Q: The target is an HNH endonuclease from Devosia, possibly just one domain of it.

Target sequence: MASANGDGFGDNPQGGFATGASLDVYEAIYRLVMTAYGYRCALTGEQFAPDTGLVHPHLEVVAIRPREAGGPLAIDNYLALEEHAARAFRFGHFVVEDDYRVVIRNPGAFHAGLRPHADGRLLVPAEQLFRPNPAYLAFHRAMPPGT

Starting binder: DDDDDDDDEDEKDLKKIIIKLFKLIVKYFEKNGKPPDELLSKFEEVIKTNDGNLADILFYIVEILEKIMQ

The two are predicted to dock like this:
Amino acid sequence: MASANGDGFGDNPQGGFATGASLDVYEAIYRLVMTAYGYRCALTGEQFAPDTGLVHPHLEVVAIRPREAGGPLAIDNYLALEEHAARAFRFGHFVVEDDYRVVIRNPGAFHAGLRPHADGRLLVPAEQLFRPNPAYLAFHRAMPPGT
Amino acid sequence: DDDDDDDDEDEKDLKKIIIKLFKLIVKYFEKNGKPPDELLSKFEEVIKTNDGNLADILFYIVEILEKIMQ
Repeated sequence: MASANGDGFGDNPQGGFATGASLDVYEAIYRLVMTAYGYRCALTGEQFAPDTGLVHPHLEVVAIRPREAGGPLAIDNYLALEEHAARAFRFGHFVVEDDYRVVIRNPGAFHAGLRPHADGRLLVPAEQLFRPNPAYLAFHRAMPPGT
Repeated sequence: DDDDDDDDEDEKDLKKIIIKLFKLIVKYFEKNGKPPDELLSKFEEVIKTNDGNLADILFYIVEILEKIMQ
């Protein structure tokens, strides 16, 4: 996994990060979350084909409460988000209410092609076990915004 | 907030995930019929070693879920 950091499950290829079991676990969590979200971005609804590698280049698993902020390794602490939605979420440009309603705080910071789903709601997994936990969503809402 | 807590916490978190996912798989088969024999045999084999890598167990569970949750 490559690119952004600070999301607890980021695809940052951190040097020296490969300590064996940790990397394997994150790969398994990635596939698990993607299976739960149907390889569909939770913000936009855009569906991506499951692809060959261990990581889809345009669809990220994003921690709601990041590891560095005390977020646990828990299946209800992750979203599947396409790359522009992932960035917007990490910077706090949109947040999610306990009932999964999306609140856009900084629409001017969105990438021009980013189109939230018309329902105004996060598209969450049908299986409740995988649905975002309101406590982590509340933590994310309270985090300082990024640039 | 001792140094040991982080490693123990990850292992505890991973075990919780595995238990929750296993319960989900059982619930699925109770609703939808029998699990494949190969799935049960593989799972028993991994558990019987007692020193099975938790990541290996998790990958196997994920493969099952990928097939049933399609």

A: Every structure and change in binding here comes from a computational model, not from measurement.

Q: The starting binder is the first template. Its loop residue Asp7 has no steady target contact, and Leu65 in helix 3 grazes the target's Leu32 and Thr35. What does D7T/L65F do to engagement?

A: Engagement is predicted to strengthen, so this mutant becomes the template. Thr7 makes no steady contact, while Phe65 packs against target Leu32, Thr35 and Phe130, although binder Leu21, Leu24 and Met69 lose Phe130. The larger ring probably fills this mostly nonpolar patch better, but the substitutions are not tested separately.

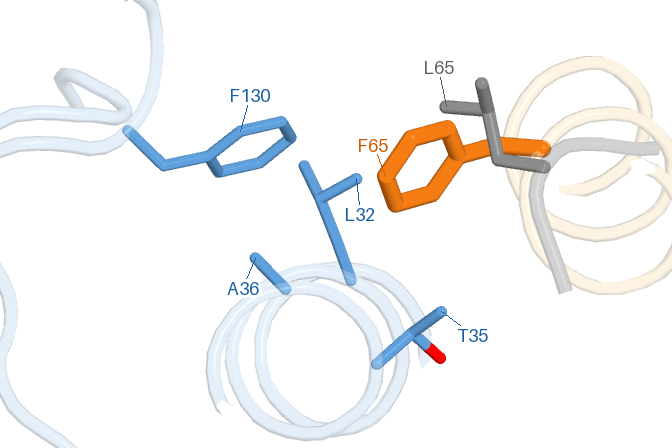
L65F beside target Leu32, Thr35, Ala36 and Phe130, with the old side chain gray, the new one orange and the target's residues blue. In every panel, a dashed line is a polar contact in that particular model; the discussion ignores those that don't recur across predictions.

Q: In helix 1, Asp10 forms a salt bridge with target Arg67, and Ile17 touches Leu73 and Ile75. In helix 3, Phe59 lies against target Glu27 and Ala28, and Glu66 pairs with Arg31. Would D10P/I17V/F59Y/E66D bind less well than the template?

A: Yes, far less well by prediction, with no reliable binding arrangement. Proline may disrupt helix 1, and valine and aspartate shorten contacting side chains, but no single cause can be picked out.

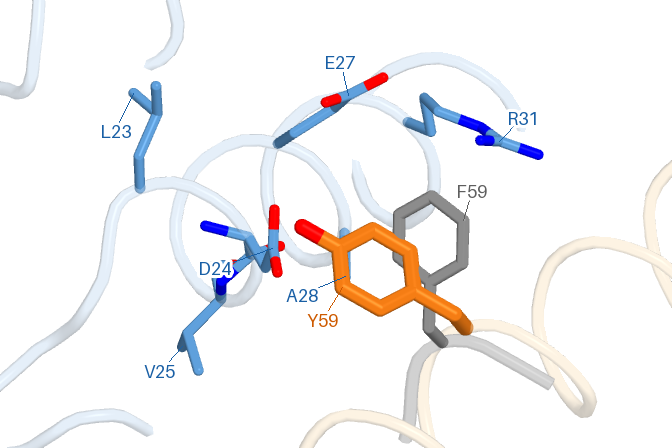
F59Y, overlaid on the template's pose, near target Asp24, Glu27, Ala28 and Arg31.

Q: In helix 3, Leu58 rests on target Ala28, and Val62 on Arg31 and Leu32. Does L58W/V62R make a better or a worse binder?

A: A much worse one, in the model, which cannot place it with confidence. Tryptophan may be too bulky here, and arginine would bring positive charge close to target Arg31.

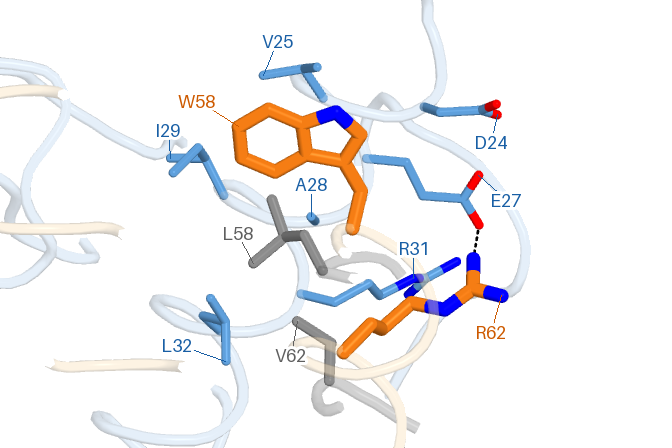
L58W and V62R near target Ala28, Arg31 and Leu32.

Q: Loop residue Asp5 has no steady contact, while Asp10 pairs with target Arg67 and touches Leu73. Is D5K/D10A tighter or looser?

A: Neither; predicted affinity about matches the template, which stays. Lys5 finds no partner, and Ala10 gives up the salt bridge and only brushes Leu73. That charge pair therefore seems dispensable.

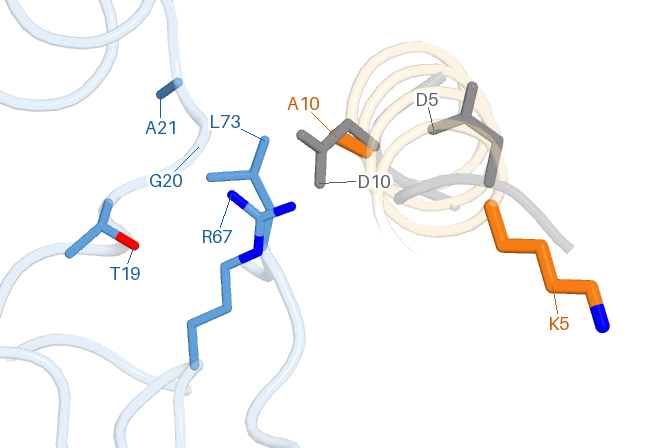
D5K and D10A with target Thr19, Ala21, Arg67 and Leu73.

Q: In helix 1, Asp13 touches target Pro72 and Leu73 and hydrogen-bonds to the Leu73 backbone, while Tyr28 has no steady contact. Does D13E/Y28K give the target a stronger partner?

A: No, a weaker one is predicted. Lys28 gains a salt bridge to target Glu127, but Glu13 loses the hydrogen bond while keeping its packing. Glutamate may be too long to position its carboxylate against that backbone.

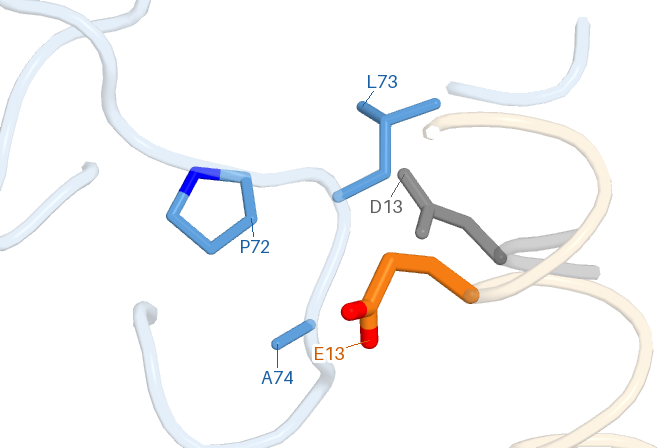
D13E beside target Pro72, Leu73 and Ala74.

Q: Is D5K/D13E, changing the uninvolved Asp5 and the hydrogen-bonding Asp13, likely to gain or lose affinity?

A: It is expected to lose affinity. Lys5 again has no partner, and Glu13 again lacks the bond to target Leu73. Since D5K was tolerated in an earlier mutant, D13E is the likelier cause.

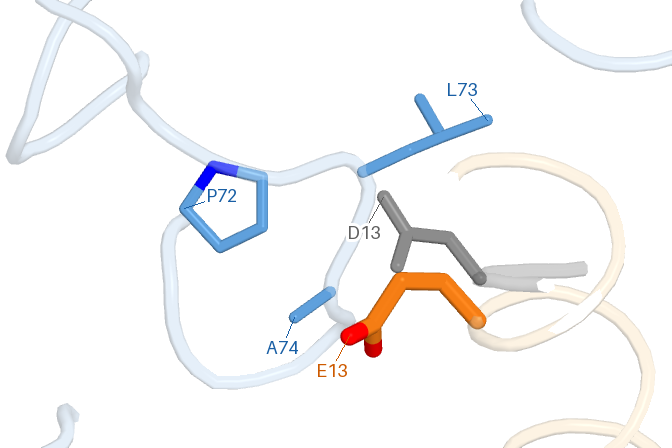
D13E against target Pro72, Leu73 and Ala74.

Q: Loop residue Asp2 has no steady contact, and Glu63 in helix 3 just reaches target Arg31. How does D2P/E63D affect engagement?

A: Little change is predicted, and the template stands. Pro2 stays uninvolved, while Asp63 forms a salt bridge with Arg31. The pair may add little because binder Glu66 already engages that arginine.

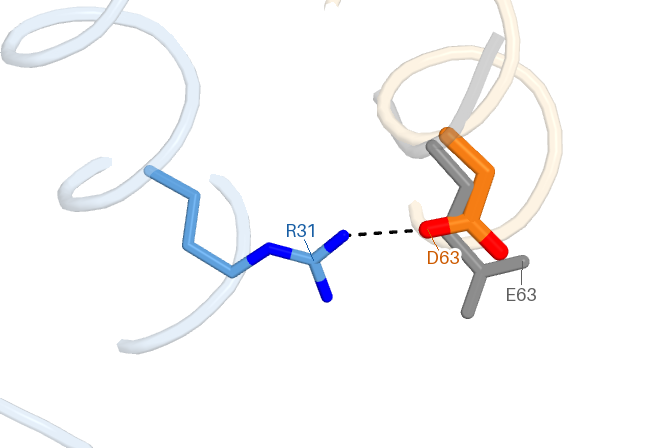
E63D beside target Arg31.

Q: Asp13 bonds to the target's Leu73 backbone, and Phe65 packs against Leu32, Thr35 and Phe130. Would D13F/F65Y bind less well?

A: Yes, the predicted loss is large. Phe13 touches target Pro72, Leu73 and Ala74 but cannot make the hydrogen bond. Tyr65 keeps the same neighbors, though its hydroxyl may be costly to bury. Either could be responsible.

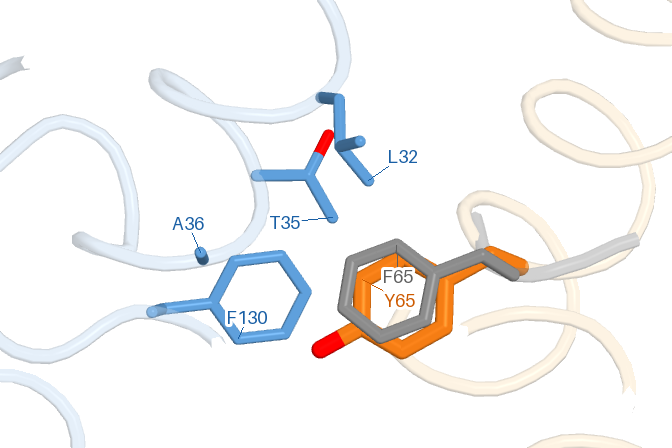
F65Y among target Leu32, Thr35, Ala36 and Phe130.

Q: Val26 in helix 1 has no steady contact, unlike Asp13 on target Pro72 and Leu73. Is D13E/V26I a better or a worse binder?

A: Worse, by prediction. Ile26 makes no steady contact, and Glu13 keeps only its packing on Leu73. The missing hydrogen bond is again the likely cost.

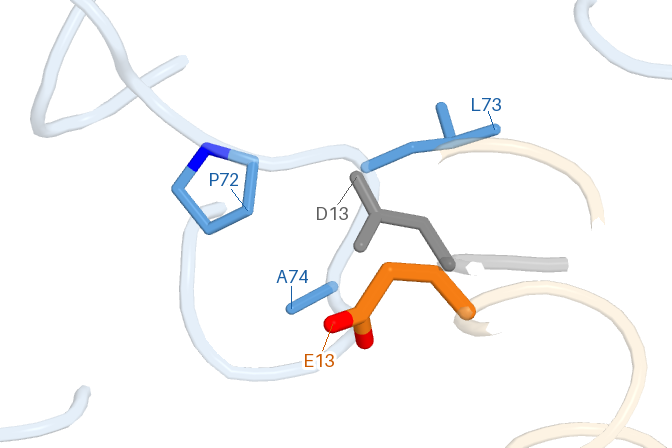
D13E near target Pro72, Leu73 and Ala74.

Q: Leu21 in helix 1 touches target Leu32 and Ile75, and Phe65 sits on Leu32, Thr35 and Phe130. Asp10 and Glu66 pair with target Arg67 and Arg31. Is D10Q/L21Q/F65D/E66D tighter or looser?

A: Far looser in the model, with no trustworthy placement. Putting an amide and a charge against nonpolar surface probably undermines the interface, though the other substitutions may contribute.

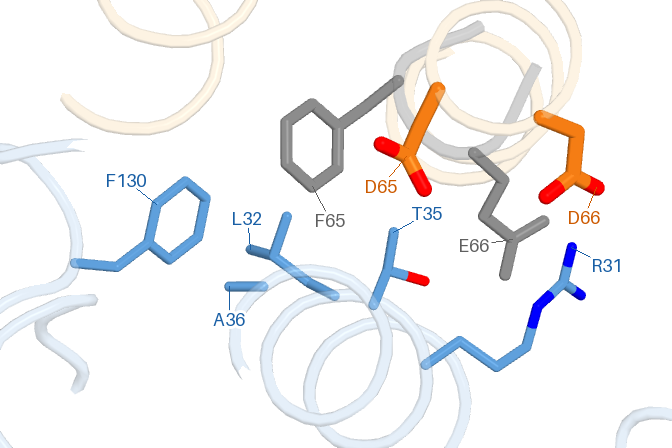
F65D and E66D, overlaid on the template's pose, near target Arg31, Leu32, Thr35 and Phe130.

Q: Loop residue Asp6 skims target Arg67, and Val26 has no steady contact. Does D6L/V26I give the target a stronger partner?

A: Yes, a stronger one is predicted, and it becomes the template. Leu6 packs against target Ala21, while Ile26 still has no partner. Binder Ile17 also gains target Ala74, and Phe59 and Glu63 engage Arg31. A new nonpolar foothold for the loop is a plausible reason, although Ile26 could help indirectly.

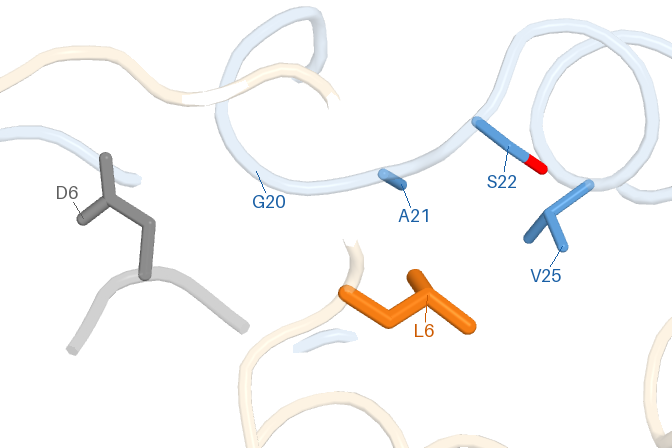
D6L, with the earlier binder overlaid on the new pose, beside target Gly20, Ala21, Ser22 and Val25.

Q: In this template, Asp13 still bonds to target Leu73 and Tyr28 still lacks a partner. Is D13E/Y28K likely to gain or lose affinity here?

A: A loss is expected. The binder shifts, Glu13 touches only target Pro72, and Lys28 hardly reaches Glu127. Binder Glu63 also loses its salt bridge to Arg31. This fits the idea that Asp13 helps hold the binder in position.

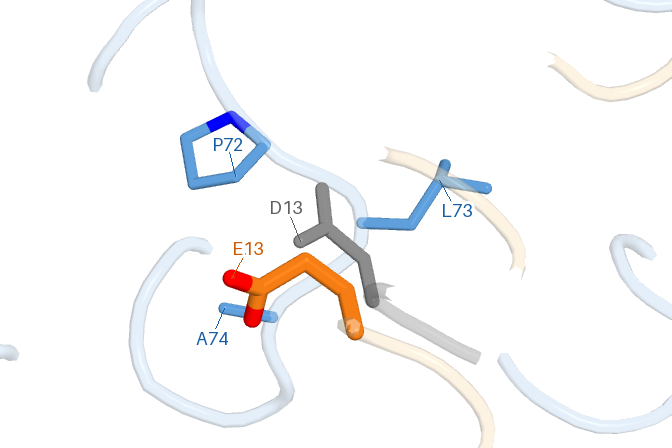
D13E alongside target Pro72, Leu73 and Ala74.

Q: Thr7 grazes target Arg67, and Asp10 pairs with it. In helix 1, Ile17 touches target Leu73, Ala74 and Ile75, and Leu24 touches Glu127 and Leu129. What does T7S/D10E/I17M/L24F do to engagement?

A: Predicted engagement stays about level, so the template is kept. Ser7 has no steady contact, Glu10 preserves the salt bridge, Met17 adds target Ile29, and Phe24 adds Phe130. The contacts do not explain why this extra packing brings no gain.

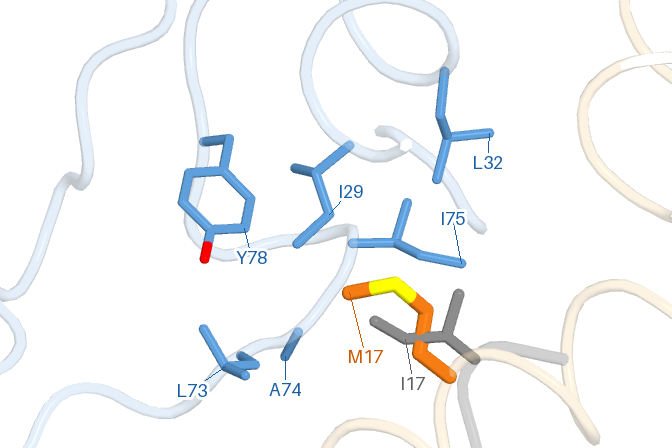
I17M among target Ile29, Leu32, Leu73, Ala74 and Ile75.

Q: Loop residues Asp3 and Asp5 brush the target near Gly20, Asp13 bonds to Leu73, and Phe65 covers Leu32, Thr35, Ala36 and Phe130. Would D3E/D5A/D13I/F65Y bind less well?

A: Yes, much less well, according to the model. Glu3 and Ala5 make no steady contact, Ile13 trades target Leu73 for Pro72 and Ala74, and Tyr65 loses Ala36. The lost hydrogen bond and added hydroxyl again come together, so their effects cannot be separated.

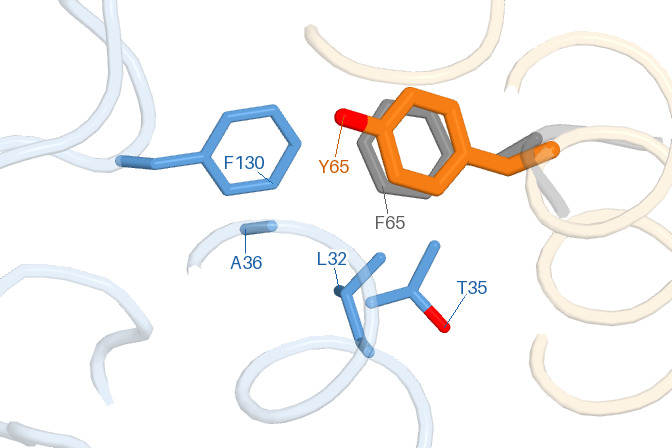
F65Y beside target Leu32, Thr35, Ala36 and Phe130.

Q: Leu21 and Phe65 both pack against target Leu32, with Phe65 also reaching Thr35, Ala36 and Phe130. Does L21K/F65H make a better or a worse binder?

A: A far worse one is predicted, with no dependable arrangement on the target. Charged lysine and polar histidine probably suit this greasy patch poorly.

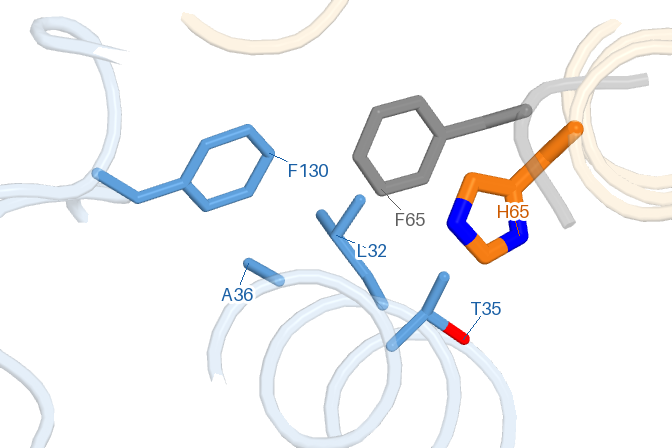
F65H, overlaid on the template's pose, near target Leu32, Thr35, Ala36 and Phe130.

Q: Asp3 brushes target Thr19 and Gly20, Ile17 touches Leu73, Ala74 and Ile75, and Tyr28 has no partner. Phe59 lies on target Asp24, Glu27, Ala28 and Arg31. Is D3H/I17M/Y28K/F59W tighter or looser?

A: Tighter, by prediction, and it becomes the template. His3 has no steady contact, Met17 adds target Ile29, and Lys28 pairs with Glu127. Trp59 hydrogen-bonds to target Asp24, including its backbone, while packing on Glu27, Ala28 and Arg31. Binder Leu21 moves from target Leu32 to Leu129, and Glu63 loses its salt bridge. Tryptophan offers a donor that phenylalanine lacks, which may suit this acidic spot, but no mutant isolates it.

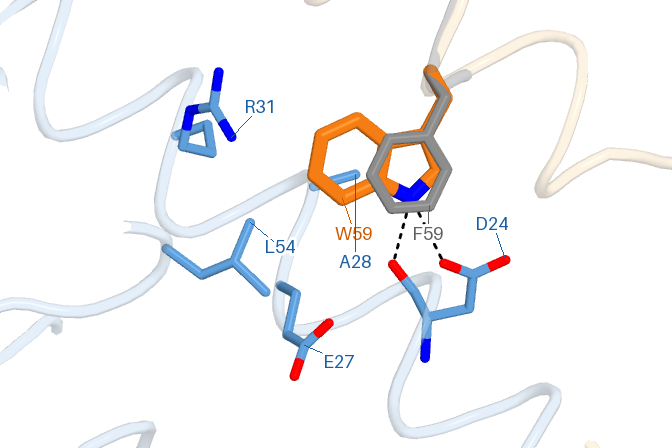
F59W beside target Asp24, Glu27, Ala28 and Arg31.

Q: Which design is best overall?

A: That last mutant, which carries D3H/D6L/D7T/I17M/V26I/Y28K/F59W/L65F. It is predicted to bind far better than the start, with a confidently modelled interface.

Final binder: DDHDDLTDEDEKDLKKMIIKLFKLIIKKFEKNGKPPDELLSKFEEVIKTNDGNLADILWYIVEIFEKIMQ

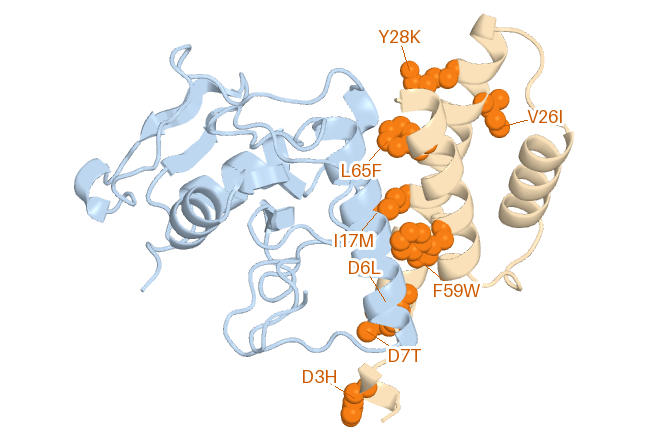
The final complex, with the target pale blue, the binder pale orange and side chains that differ from the start as orange spheres.

Q: What does this target want from a binder?

A: The predictions favor a nonpolar center: Phe65 on target Leu32, Thr35, Ala36 and Phe130, supported by binder Leu21, Leu58 and Val62, with methionine or isoleucine at 17 against target Leu73 and Ile75. They also favor Asp13 bonding to the target's Leu73 backbone, since every mutant replacing it fares worse, even with glutamate.

Around the edges, the improved designs have Leu6 near target Ala21 and Ser22, Trp59 at Asp24, and Lys28 at Glu127, though each arrives with other substitutions. Binder Glu66 pairs with target Arg31, while the salt bridges from positions 10 and 63 appear optional.

The predictions argue against polar or charged side chains at binder positions 21 and 65, possibly including tyrosine at 65, and against combining a bulky residue at 58 with a positive one at 62.